Molecular recognition of a DUF4238 domain-containing protein by a helical minibinder

The surface covered by the binder was a patchwork of loops, strands and a helix, bearing basic side chains, threonines and exposed backbone. It belonged to a DUF4238 domain-containing protein from Eubacteriales, possibly one domain of a longer chain. All structures and binding effects described here were computed, and none was measured in the laboratory.

Target sequence: MNILGCPLKISATKQIYFPRLYIQHFGISPDKSVTVIRENHKDYFVYRIDVGHDLHENETRVVIRNGFTTIPTKFIRSNGLEPGKDNLFLLGIENGLKVSVKKDML

Starting binder, 65 residues: NAEVLAALRQARDEVRAGGKPSPALYARIGGMSRRTRDQLFNIIEQEEDLLEYLEDVIRLLEAQQ

The predicted pose of the binder on its target:
């Protein structure tokens, strides 16, 4: 049995929108800006609450504004994605939110 | 839409001139709907190569017109 992620369309402005229930998992209102940690991987991201420790080499502090956040151009290009057409896939995990190019997140 | 594209073109032109997005651009964006404003602020305040990002996004939006 495979667990499938929630589809997130990549907008023409290279942004994704986290659904309200997923943003509330971080303990924030969907109508606020929050800085989180994005773990950068080749074909997925993990977004985690910033607890103030030093960042690893593959981590970046990013902003989620009103549920929106940008996807890096390099990630889009290296995975052959087309803004405005292709989806990423969102799954809640133990330590955050995983956003992947692949539907099958396990 | 035309409002979003105009703001992005202004941002691109300002960055091409060797600068940052201007206070006037921030005021222009700040007067938009909240959803639009937050998306545009995400773009112009991102950590990555802003000019390349703007040029790509403008091209994509122009292709949709």
């Amino acid at each position: 049995m495979n667990i499938l992620g929630c589809p997130l369309k990549i907008s023409a402005t290279k942004q994704i929108y986290f659904p309200r229930l997923y943003i509330q998992h971080f303990g924030i209102s969907p109508d606020k800006s929050v800085t989180v940690i994005r773990e950068n991987h080749k074909d997925y991201f993990v977004y985690r609450i910033d607890v103030g420790h030093d960042l690893h080499e593959n981590e970046t502090r990013v902003v989620i504004r009103n549920g929106f956040t940008t996807i890096p151009t390099k990630f889009i290009r290296s995975n052959g994605l087309e803004p405005g057409k292709d989806n990423l896939f969102l799954l809640g995990i133990e330590n955050g939110l995983k956003v992947s190019v692949k539907k099958d997140m396990l | 839409n035309a409002e979003v594209l105009a703001a992005l073109r202004q941002a691109r032109d300002e960055v091409r001139a060797g600068g940052k997005p201007s206070p006037a651009l921030y005021a222009r964006i700040g007067g938009m709907s909240r959803r639009t404003r937050d998306q545009l602020f995400n773009i112009i305040e991102q950590e990555e190569d802003l000019l390349e990002y703007l040029e790509d996004v403008i091209r994509l939006l122009e292709a949709q017109q």

The binder's third helix lay against target Gln15, Arg65 and Phe68. Its fourth helix covered target Thr13, Lys14 and Arg77, and the connecting loop passed target Pro72. Mutations always refer to the binder, and the starting design was the first running best.

1. With Q39Y and V57Y in place, predicted binding was weaker than for the running best. Binder Gln39, in helix 3, had touched target Phe68 and made a backbone hydrogen bond to Gln15; binder Val57, in helix 4, had rested against target Thr13 and Lys14. The mutant could not be placed reliably, perhaps because one or both rings were too bulky.

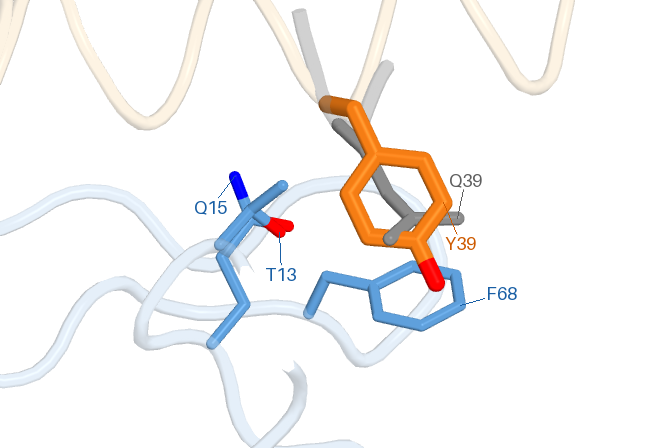
Q39Y near target Thr13, Gln15 and Phe68, with the old side chain gray, the new one orange and target residues blue. These views use one predicted model apiece and draw its polar contacts as dashes; a bond that most other predictions lack is treated as absent in the text.

2. For F41Q with Q46H, the computed verdict was favorable. In helix 3, binder Gln41 lay against target Arg65 as the phenylalanine had. In the loop, His46 hydrogen-bonded to target Thr70, which Gln46 had only grazed. Binder Tyr53 also traded a hydrogen bond to the target's Thr13 backbone for one to Ile71. This mutant alone could not apportion the credit, and both mutations entered the running best.

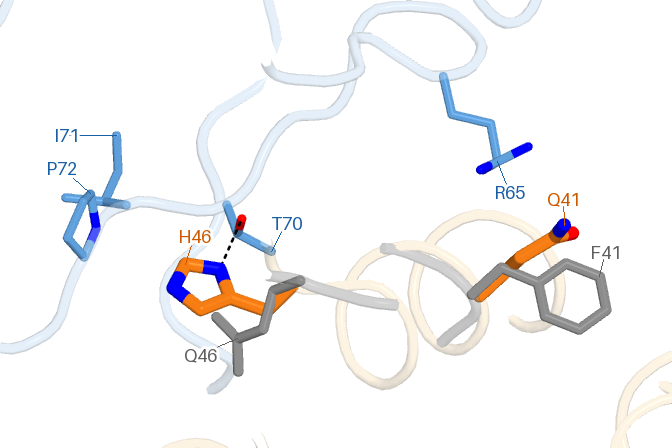
Q46H and F41Q with target Arg65, Thr70, Ile71 and Pro72.

3. The predicted verdict on V57I was greatly reduced binding. Binder Val57 had sat against target Thr13, and adding a single methylene left no dependable model of the complex. This suggested a close fit with little spare room.

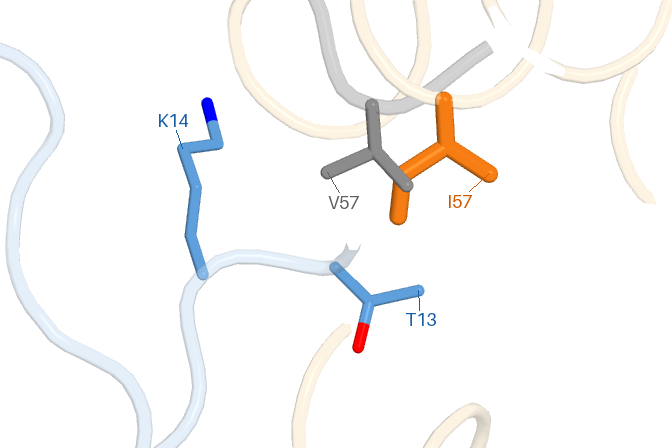
V57I beside target Thr13 and Lys14.

4. Once the binder took on D56S and V57S, its expected engagement was severely impaired. In helix 4, Asp56 had formed salt bridges with target Lys14 and Arg77, next to the Val57 contact with target Thr13. Serine offered neither charge nor much nonpolar surface, and either loss might explain the uncertain placement.

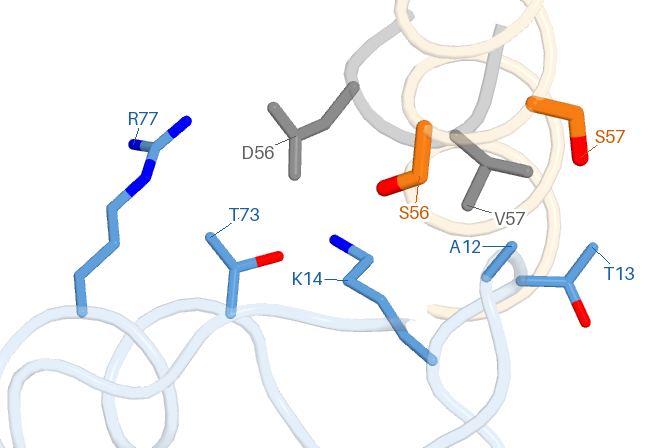
D56S and V57S, overlaid on the earlier pose, near target Thr13, Lys14 and Arg77.

5. With V57P applied, modelled binding was sharply reduced. No trustworthy arrangement replaced the valine's contact with target Thr13. Proline lacks the amide hydrogen that a helix needs, so it probably distorted helix 4 besides changing the side chain's shape.

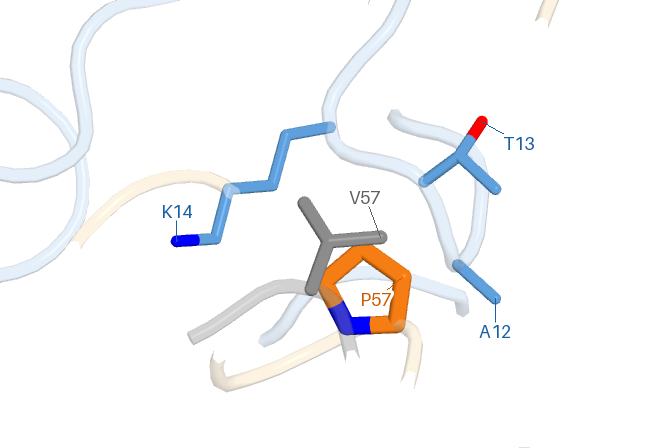
V57P beside target Ala12, Thr13 and Lys14.

6. N42D against the running best gave a large predicted advantage to the running best. From helix 3, binder Asn42 had hydrogen-bonded to target Gln15, Arg65 and the Phe68 backbone. Aspartate has nearly the same shape but cannot donate side-chain hydrogen bonds, a plausible reason why the mutant found no reliable position despite the nearby positive charge.

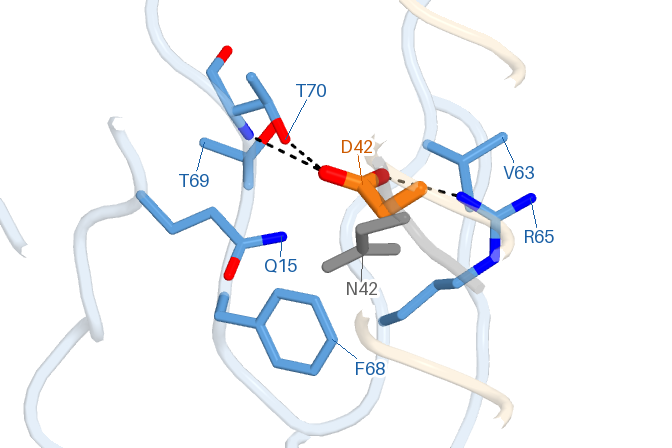
N42D among target Gln15, Arg65 and Phe68.

7. With Q41I and E45D in place, predicted binding was about the same as for the running best. Binder Ile41 still leaned on target Arg65, and the shorter Asp45, also in helix 3, kept the salt bridge to it. The flexible arginine apparently accommodated both changes, but neither was carried forward.

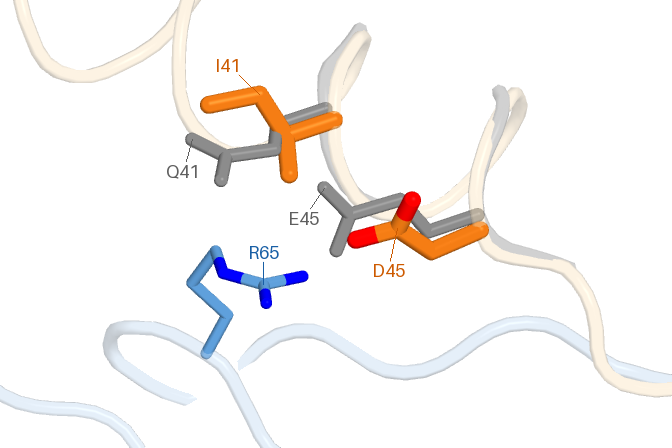
Q41I and E45D beside target Arg65.

8. For E45L with Y53D, the computed verdict was strongly unfavorable. Binder Glu45 had paired with target Arg65, while Tyr53, in helix 4, had touched target Lys14 and Thr70 and hydrogen-bonded to the Lys14 and Ile71 backbone. Leucine lacked the charge and aspartate the reach for these roles, and no credible complex emerged.

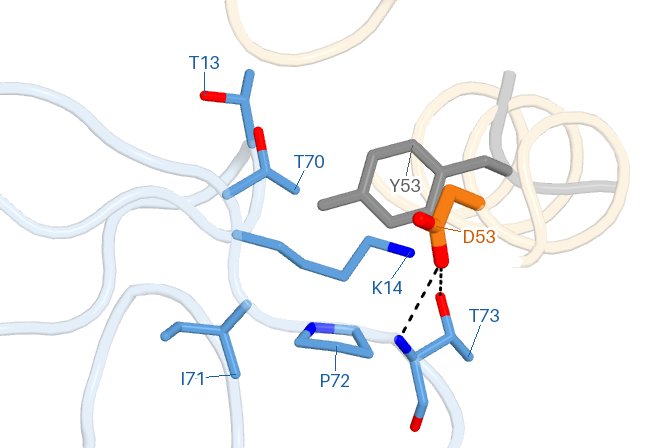
Y53D near target Lys14, Thr70 and Ile71.

9. The predicted verdict on N42R was much poorer binding, with the binder's position unresolved. A long cation replaced the compact amide that had linked target Gln15, Arg65 and Phe68. Crowding and repulsion from Arg65 were both likely, in keeping with a site that required asparagine's particular geometry.

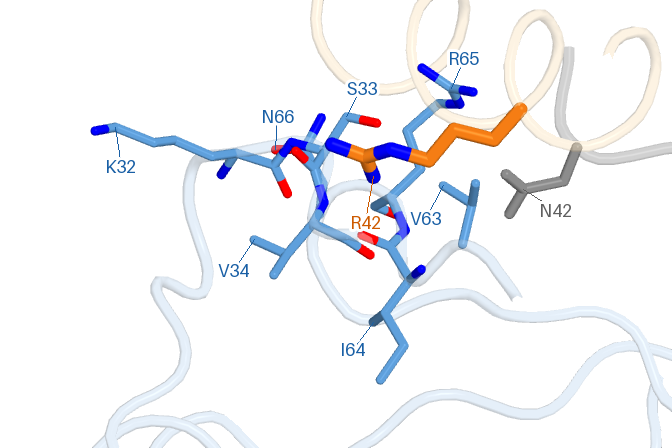
N42R, overlaid on the earlier pose, near target Val63, Arg65 and Asn66.

10. When the binder took on N42D and Y53E, its expected engagement was impaired. The mutant lacked both the amide that had bonded to target Gln15 and Phe68 and the ring beside target Lys14, and its placement was doubtful. It fell less far than N42D alone, but no contacts were available to explain why.

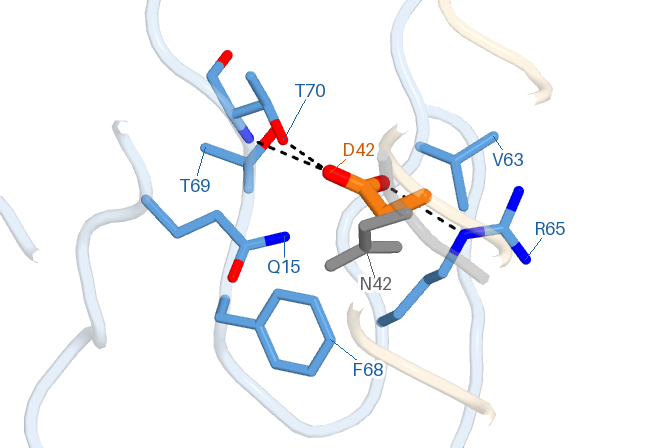
N42D with target Gln15, Arg65, Phe68 and Thr70.

11. With D49P and Y53R applied, modelled binding was greatly reduced, and the complex was poorly defined. Binder Asp49, in the loop, had only brushed target Lys74. Proline may have constrained that loop, or Arg53 may have been repelled by target Lys14, where the tyrosine had rested.

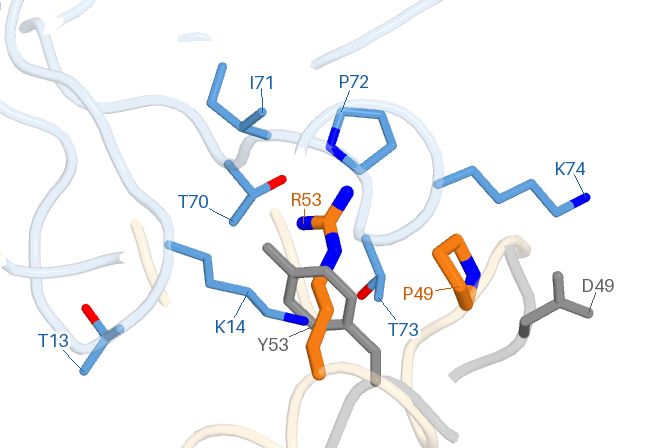
Y53R and D49P, overlaid on the earlier pose, near target Lys14, Thr70 and Lys74.

12. H46Q against the running best gave a large predicted advantage to the mutant. The restored Gln46 touched target Thr70 without the histidine's hydrogen bond, and binder Tyr53 lost its contact with Thr70 and its bond to the target's Lys14 backbone. However, binder Glu48 now lay against target Pro72 and hydrogen-bonded to Thr73, suggesting that the loop had seated better at the start of the target helix. The mutant became the running best, retaining only F41Q.

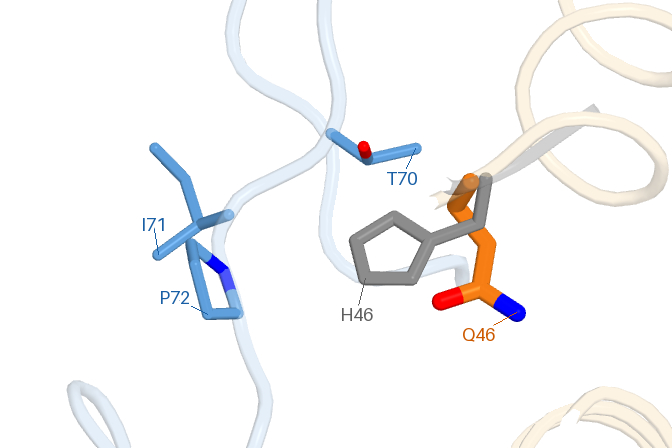
H46Q beside target Thr70, Ile71 and Pro72.

13. With E47V and L61G in place, predicted binding was far weaker than for the running best. In the binder's loop, Glu47 had formed a salt bridge with target Arg38; in helix 4, Leu61 had covered target Thr13. Losing the charge, the nonpolar contact or some helical stability could each have left the complex ill-defined.

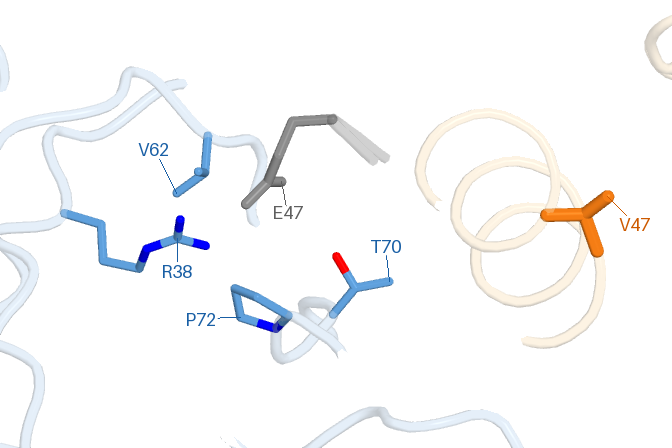
E47V, overlaid on the earlier pose, near target Arg38, Val62 and Thr70.

14. For D56E, the computed verdict was strongly unfavorable. Binder Glu56 still touched target Lys14 and paired with Arg77, but the salt bridge to Lys14 was gone. The shorter aspartate had apparently held its carboxylate where both cations could share it.

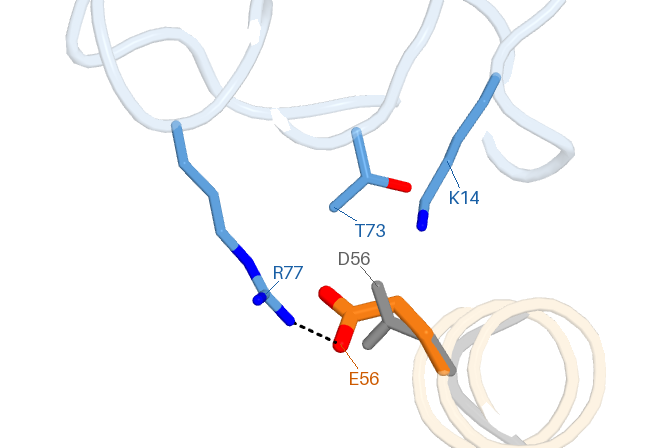
D56E with target Lys14, Thr73 and Arg77.

15. The predicted verdict on E45A was greatly reduced binding. Alanine removed the salt bridge to target Arg65, and the binder could no longer be located with confidence. Since the Asp45 mutant had held level and the Leu45 mutant had not, charge seemed to matter more here than length.

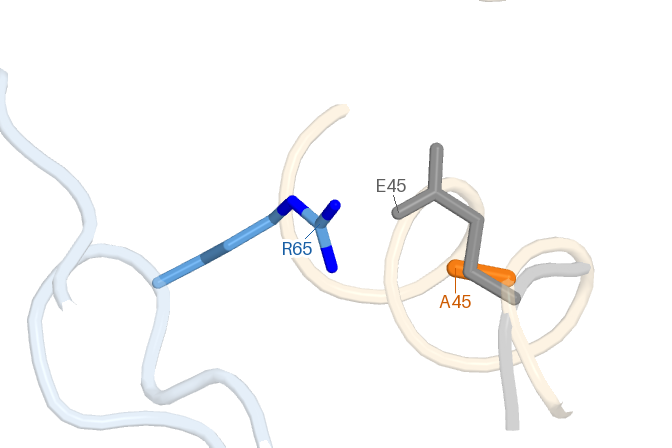
E45A beside target Arg65.

16. After the binder took on D38W and Y53L, its expected engagement was severely impaired, with no settled placement. Binder Asp38, in helix 3, had adjoined target Arg65, and Tyr53 had leaned on target Lys14. Tryptophan may have crowded the former site, or leucine may have poorly replaced the flat ring.

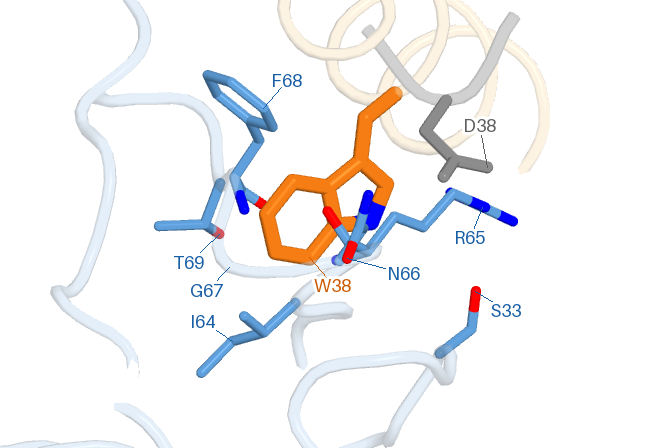
D38W, overlaid on the earlier pose, near target Arg65, Asn66 and Phe68.

17. With Q41K applied, modelled binding was sharply reduced. Binder Lys41 still touched target Arg65, bringing like charges together. Binder Glu52 gained a salt bridge to target Arg77, but the loop lost its links from Gln46 to target Thr70 and Glu47 to target Arg38, along with a hydrogen bond from Glu48 to target Thr73. Repulsion may have shifted the binder.

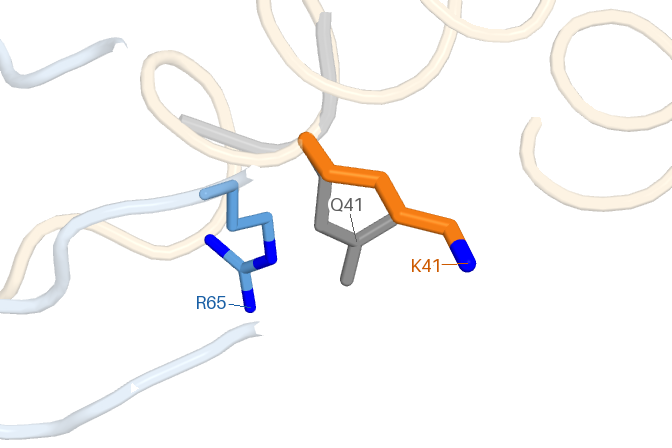
Q41K beside target Arg65.

18. E47D with E48A against the running best gave a large predicted advantage to the running best. Binder Glu47 had reached target Arg38, and Glu48 had hydrogen-bonded to target Thr73 and the backbone of Thr73 and Lys74. Aspartate may have fallen short, and alanine could not cap the target helix; the resulting complex was too uncertain to distinguish these causes.

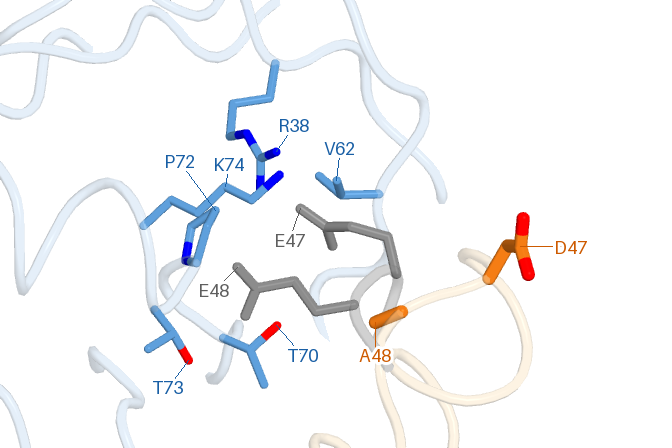
E48A and E47D, overlaid on the earlier pose, near target Arg38, Pro72, Thr73 and Lys74.

The best design overall was the twelfth mutant: NAEVLAALRQARDEVRAGGKPSPALYARIGGMSRRTRDQLQNIIEQEEDLLEYLEDVIRLLEAQQ

It differed from the start only by F41Q, yet had far better predicted binding and a confidently modelled interface. Both residues touched target Arg65, so the local contact did not explain the gain.

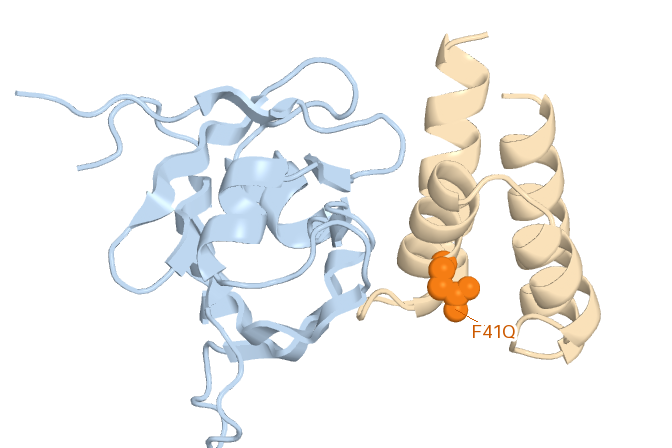
The final complex, with the target pale blue, the binder pale orange and the changed side chain, Gln41, as orange spheres.

The predictions favored a binder that met this basic surface with precisely placed acids and compact neutral groups. Around target Arg65, they favored asparagine at binder position 42, an acid at 45 and an uncharged residue at 41, with glutamine preferable to phenylalanine. In helix 4, they favored aspartate at 56 between target Lys14 and Arg77, and valine at 57 against target Thr13. In the loop, glutamine outperformed histidine at 46. Binder Glu47, Glu48 and Tyr53 also appeared worth keeping, facing target Arg38, Thr73 and Lys14 respectively, although they were changed only in pairs. The changes to avoid were positive charge beside target Arg65, loss of the amide at 42 or the acid at 45, extra length at 56, and added bulk or proline at 57.